# Designing a nanobody against a HEPN domain-containing protein

Target, a HEPN domain-containing protein: MIKIEIAEHINQYEYNEKVIEWCQSSEFPYYDWVIIITFYSALHKIDCCLHQIGLTDRDITSFRNEAKYGHQARNYEVMLNFKEIKQDYITLYTECRKLRYDQYKLNDISKEDLESFINIWYNKIKPFSLSKRSNSSKEIKRRRYKRKI

Starting nanobody (numbered sequentially, like the target): QVQLVESGGGLVQAGDSLRVSCAGSGFTFSRKSMGWFRQAPGKEREFVASINSKGTTDYADSVRGRFTISRDNAESMMYLQMNSLKPEDTAVYYCAAGFLFADITEDSGRADYWGQGTQVTVSS

Predicted complex (target, then binder):
Amino acid sequence: MIKIEIAEHINQYEYNEKVIEWCQSSEFPYYDWVIIITFYSALHKIDCCLHQIGLTDRDITSFRNEAKYGHQARNYEVMLNFKEIKQDYITLYTECRKLRYDQYKLNDISKEDLESFINIWYNKIKPFSLSKRSNSSKEIKRRRYKRKI
Amino acid sequence: QVQLVESGGGLVQAGDSLRVSCAGSGFTFSRKSMGWFRQAPGKEREFVASINSKGTTDYADSVRGRFTISRDNAESMMYLQMNSLKPEDTAVYYCAAGFLFADITEDSGRADYWGQGTQVTVSS
């Protein structure tokens, strides 16, 4: 099993931030792409936070027996473990997912919508800190035990 | 620039009807979930009604059967018809629009854009 270190997740969302900032400064018109990039910055931050409370990449991606895998498994852990930002993250996920399945025109995405999406990342999710939420490791170990049964 | 402008507020007597309107500009009106919220003095803002891009409506229990939300996408207008008004309906009524493609509902949803409000006063 390949583990992605916290540092690698940070490198990924910092890379994405450079693209976001270039798109903002250049008035890049394809707002749907900027939304996708911004969402994945938030995903990488969430994975940092999950690693800090002792969840492995396998725990995040392999809830298949509970019909949860990939994004569904991550969303479940966010809702359980990160109450301060859970609504913010799920909003980003839900709206980004609609770009995959809903028909839309580029001008259906306002500049204000794009800026608000980006600001959720910069103002809510990126600065989220776990220092006040220690002690979740015991609950994670019990869930892993139950999941194997 | 996203703008929401309410109109049609006023002073009425209990039992009267009143219609408030919201003009939206600076966005694709037909794609947005739209809603009405209200705030009485000293109270928190509360949900009144919403209508999504497909025309699906939701109402707070306190207004269901008395209030009707509608939209005219061609004119970029949303309306709230308020019948059988009660003194408890006295509030500033705010037009709201959803974040991106999100629905506004009583239980959930995200309303990121707000008008300045219109005062509705119902005397006994």

All structures and binding outcomes here are computer predictions, not measurements.

## Design 1

Are G98->A, F99->L and R110->Y, all in CDR3, predicted to make the nanobody stickier? No, far less sticky.

In the starting baseline, binder F99 lies against the target's helical residues T91, E95, S116, F117 and I120. Binder R110 forms a salt bridge with target D88, while G98 makes no lasting contact. The variant has no reliable pose, and the blame cannot be divided among its mutations.

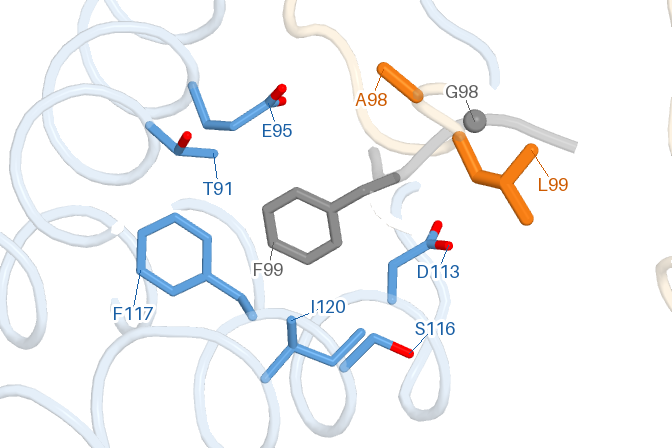
F99->L and G98->A with target T91, E95, F117 and I120; old side chains are gray, new ones orange and target residues blue. The close-ups each come from a single predicted structure, whose polar contacts are dashed; the text goes by what most predictions agree on, which may be fewer bonds.

## Design 2

Is the variant with R31->G, L100->T and D112->N expected to bind less well than the baseline? Yes, much less well.

Binder R31, in CDR1, pairs with target D108, and binder D112 hydrogen-bonds to target S116. Binder L100, in CDR3, nestles among target I35, E95, I109, D113 and F117. Losing a positive charge while shrinking this hydrophobic side chain may explain why no convincing complex emerges.

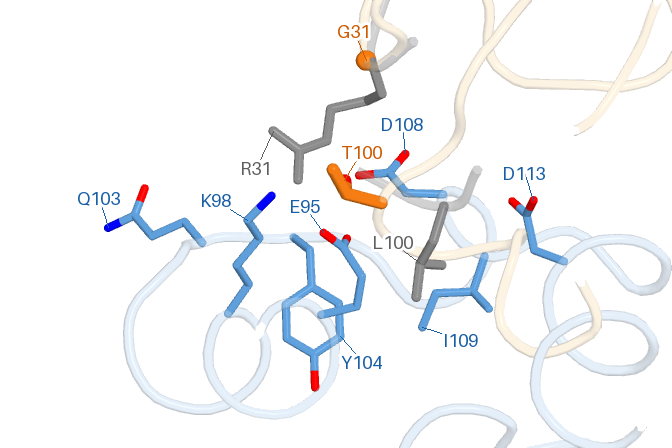
L100->T and R31->G overlaid on the baseline's pose, with target E95, D108, I109 and D113.

## Design 3

Do G26->F, F99->N and L100->P bring a predicted gain in affinity? No, affinity falls sharply.

Binder G26, in CDR1, only grazes target S110. The other mutations strip nonpolar bulk from CDR3, and proline lacks the backbone NH that L100 probably offers to target D113. Either could matter, though the variant's placement is too uncertain to tell.

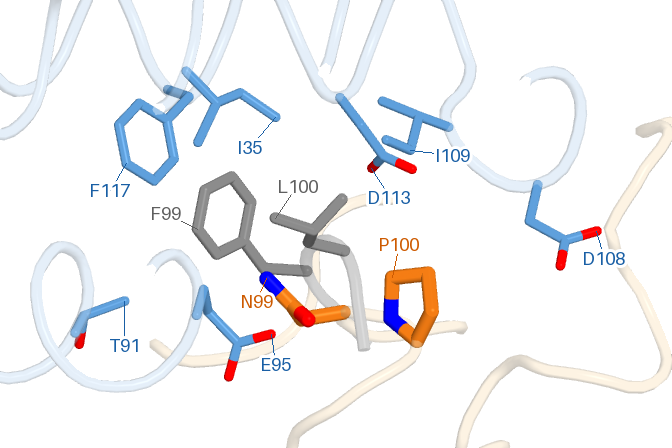
L100->P and F99->N overlaid on the baseline's pose, with target I35, E95, D113 and F117.

## Design 4

Do N52->S, F99->L and G109->S make the modelled binder stickier? Yes, stickier, and this becomes the baseline.

Binder positions 52 (CDR2) and 109 (CDR3) make no stable contact before or after. Binder L99 keeps target S116 and F117, gives up T91, E95 and I120, and adds D113. Binder L100 trades target I35 for target L99, binder A102 settles against target E95, and binder D112 loses its hydrogen bond to target S116.

A smaller hydrophobic residue may let the loop seat better, but F99->L is not tested alone. Its presence here does suggest that it was not the sole problem in design 1.

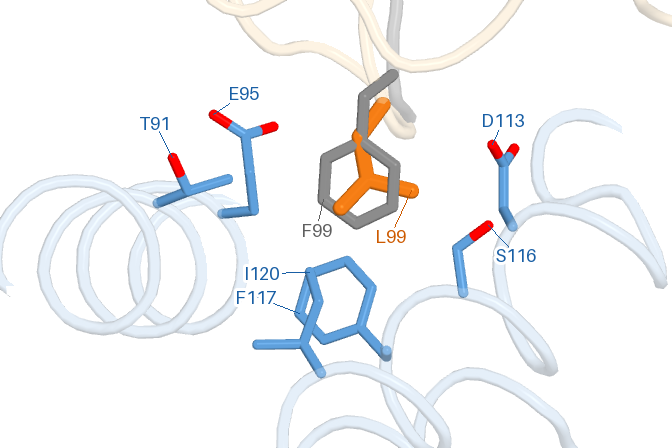
F99->L with target T91, E95, D113, S116, F117 and I120.

## Design 5

Should we expect weaker binding from T28->S, L100->N and D107->N? Yes, far weaker, with no dependable pose.

Binder T28, in CDR1, rests on target D108 and hydrogen-bonds to the backbone of target N107. Binder D107 just brushes target Q87. The likeliest culprit is polar asparagine replacing L100 beside target I109 and F117, in keeping with designs 2 and 3.

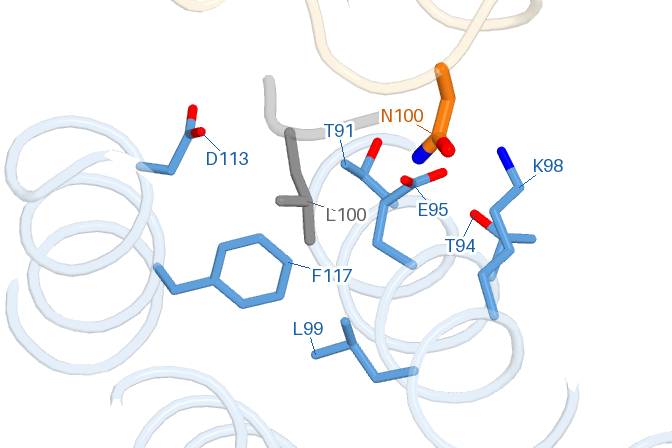
L100->N overlaid on the baseline's pose, with target E95, L99, D113 and F117.

## Design 6

Are G26->Y, R31->P and R110->G computed to improve affinity? No, they reduce it greatly.

Removing both arginines gives up the salt bridges to target D108 and D88, while tyrosine adds bulk where glycine hardly reached target S110. Proline may also distort CDR1. With no trustworthy pose, these effects cannot be separated.

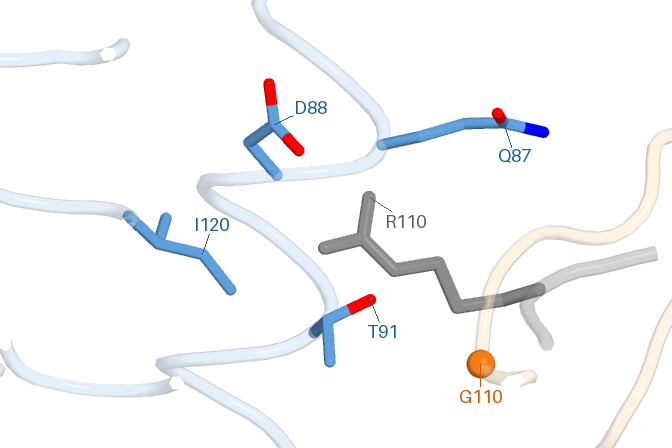
R110->G overlaid on the baseline's pose, with target Q87, D88, T91 and I120.

## Design 7

Does A111->I alone make the nanobody stickier in the prediction? No, far less sticky.

Binder A111, in CDR3, has no consistent contact with the target, so the contacts do not explain why the variant fails to dock convincingly. Perhaps the branched side chain disturbs the loop as this baseline holds it.

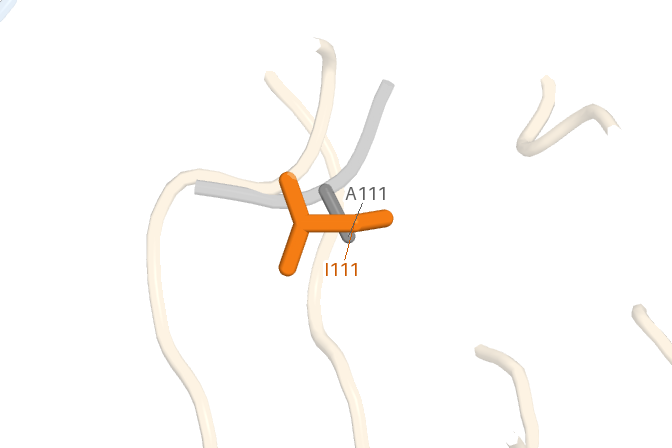
A111->I overlaid on the baseline's pose, with no target residue near enough to draw.

## Design 8

Is the R31->Q variant predicted to bind less well than the baseline? Yes, less well.

Glutamine still lies against target D108, but a hydrogen bond replaces the salt bridge. Binder V2 and T28 lose hydrogen bonds to target E112 and N107, respectively. Binder Y113 gains one to target S116, and L100 shifts from target L99 back to I35. This single mutation suggests that the acidic D108 prefers a positively charged partner.

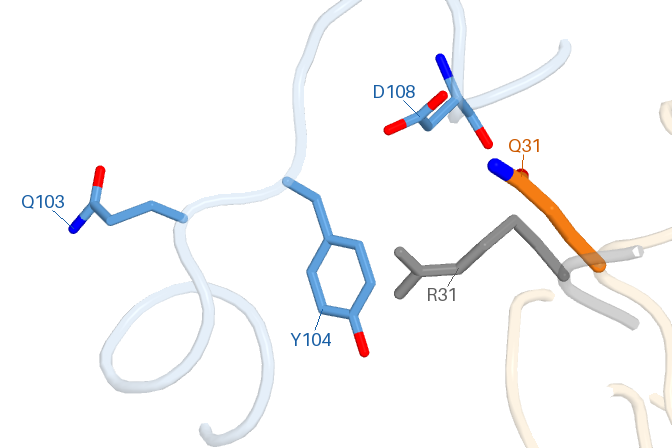
R31->Q with target Q103, Y104 and D108.

## Design 9

Do L99->F, A102->S and R110->Y add up to a modelled affinity gain? No, to a large loss.

Phenylalanine restores bulk where leucine meets target D113, S116 and F117. Serine adds polarity where binder A102 packs on target E95 and bonds to it through the backbone. Tyrosine removes the charge facing target D88. No clear binding mode emerges to show which matters.

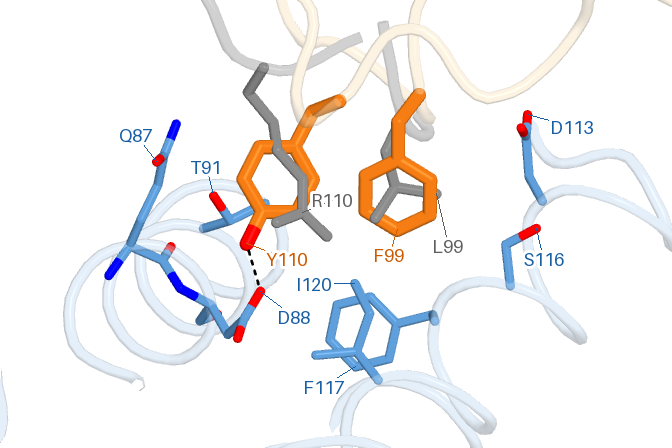
L99->F and R110->Y with target D88, T91, S116, F117 and I120.

## Design 10

Would L99->Y, D112->Y and Y113->H be expected to make the binder stickier? No, much less sticky, and its pose is unresolved.

Binder Y113 had hydrogen-bonded to the backbone of target E112 and D113 and to the D113 side chain, while binder D112 only skimmed target I120. Two new tyrosines may crowd this helix, and the shorter histidine may miss the old bonds.

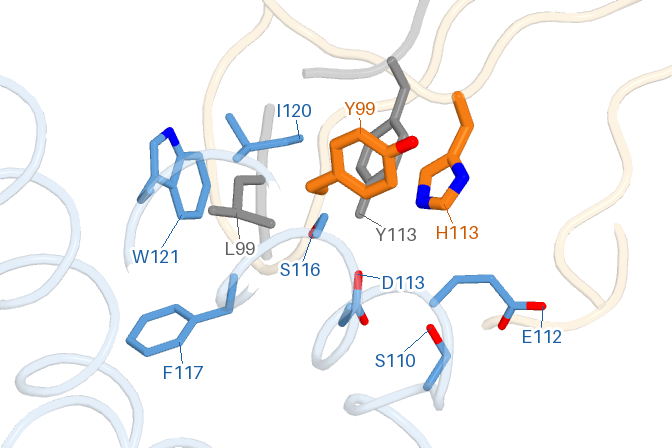
L99->Y and Y113->H with target E112, D113, S116 and F117.

## Design 11

Does the variant with K32->R, F101->V and R110->Y bind less well in the model? Yes, far less well.

Binder K32, in CDR1, forms a salt bridge with target D113, and arginine keeps the charge but changes the shape. Binder F101 packs against target K98, Y104 and D108, with backbone hydrogen bonds to E95 and K98. Valine probably cannot cover that surface, though there is no reliable pose to check.

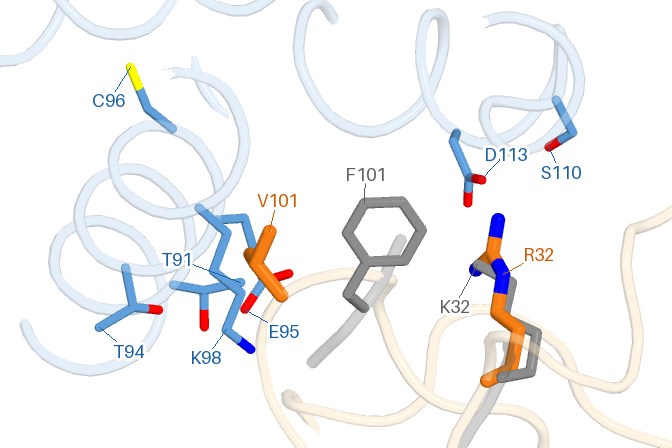
F101->V and K32->R overlaid on the baseline's pose, with target E95, K98 and D113.

## Design 12

Are K32->D, F101->E and D112->P predicted to raise affinity? No, they lower it steeply, leaving no credible pose.

Aspartate puts a negative charge opposite target D113, and glutamate replaces an aromatic ring near target E95 and D108. Repulsion from this acidic surface is plausible, and proline may strain CDR3 as well.

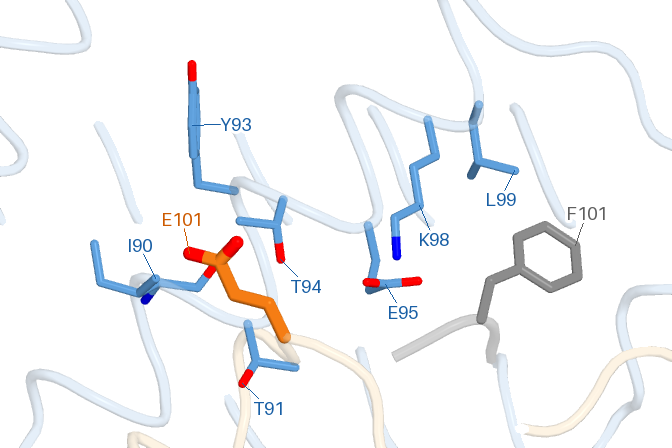
F101->E overlaid on the baseline's pose, with target T94, E95 and K98.

## Design 13

Do R110->Y, D112->A and Y113->K make the binder stickier, as computed? Yes, stickier, so they join the baseline.

Binder Y110 exchanges the salt bridge for hydrogen bonds to the side chain and backbone of target D88, and lies across Q87, D88, T91 and I120. Binder A112 packs against target E112 and D113, and the backbone of binder A111 now bonds to target S116. Binder K113 gives up the tyrosine's hydrogen bonds and only grazes target E112.

Removing an acid and adding a base may suit this acidic helix. R110->Y also appeared in designs 1, 9 and 11, so its value may depend on the accompanying mutations.

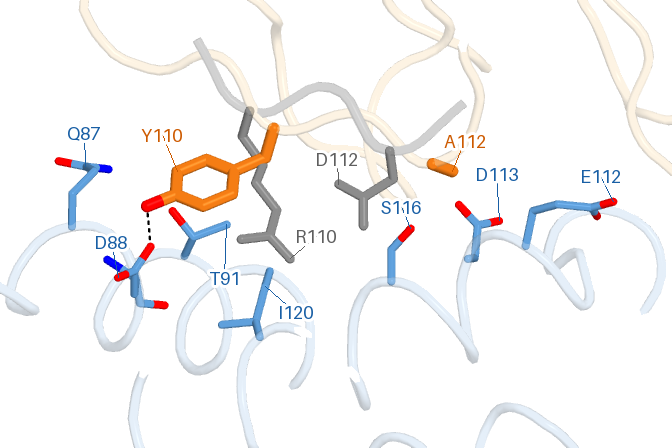
R110->Y and D112->A with target D88, T91, E112, D113 and I120, the earlier binder overlaid on the new pose.

## Design 14

On this baseline, is A111->I predicted to weaken binding? No, the variant binds better and is carried forward.

Binder I111 scarcely reaches target S116, and the backbone hydrogen bond there is gone. Binder L100 gains contact with target F117, while F101 loses target Y104. These shifts do not clearly explain the gain. The same mutation was very costly in design 7, so the changed neighbors at 110, 112 and 113 may let isoleucine support the loop's shape.

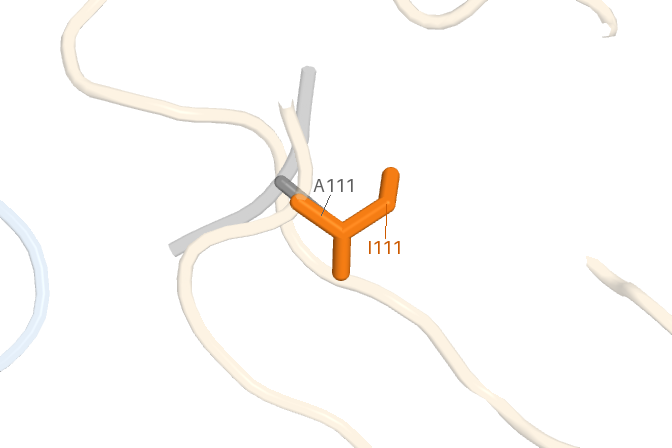
A111->I, with no target residue within drawing distance.

## Design 15

Is K113->R a gain-of-affinity mutation in the prediction? No, it reduces affinity, and lysine stays.

Both side chains are positive and make only glancing contact with target E112, so the contacts offer no explanation.

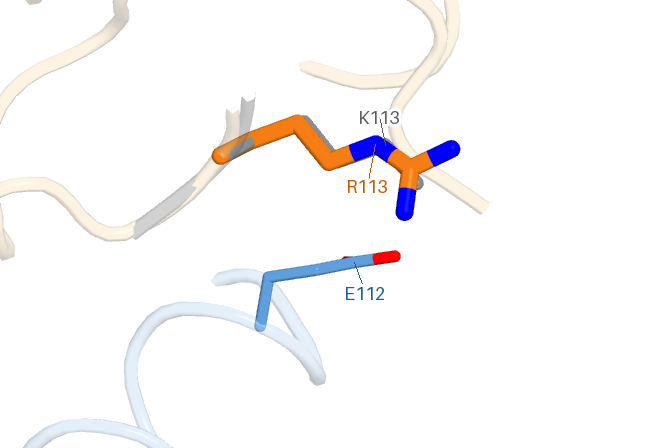
K113->R with target E112.

## What this target wants from a binder

The best is design 14, predicted with a confident interface to bind far better than the start. It carries N52->S, F99->L, G109->S, R110->Y, A111->I, D112->A and Y113->K.

Final sequence: QVQLVESGGGLVQAGDSLRVSCAGSGFTFSRKSMGWFRQAPGKEREFVASISSKGTTDYADSVRGRFTISRDNAESMMYLQMNSLKPEDTAVYYCAAGLLFADITEDSSYIAKWGQGTQVTVSS

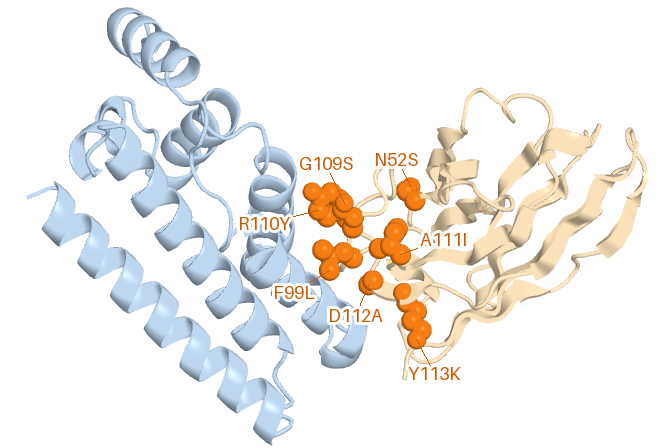
The whole final complex, with the target pale blue, the binder pale orange and mutated side chains as orange spheres.

The predictions favor a hydrophobic CDR3 core: binder L99 against target S116 and F117, L100 among target I35, I109 and F117, and F101 against target K98 and D108. The backbone of binder residues 100 to 102 hydrogen-bonds to target D113, E95 and K98.

Around that core, they favor positive charges, with binder R31 facing target D108 and K32 facing target D113. Binder T28 also holds target D108, and framework V2 contacts target E112. Further along CDR3, they favor a set: Y110 across target D88, T91 and I120, then hydrophobic I111, small A112 and basic K113.

They disfavor smaller or polar replacements at binder 100 and 101 and added acids near the acidic surface, though that evidence comes from combined mutations. Single mutations argue against glutamine at 31, arginine at 113, and isoleucine at 111 between its original neighbors.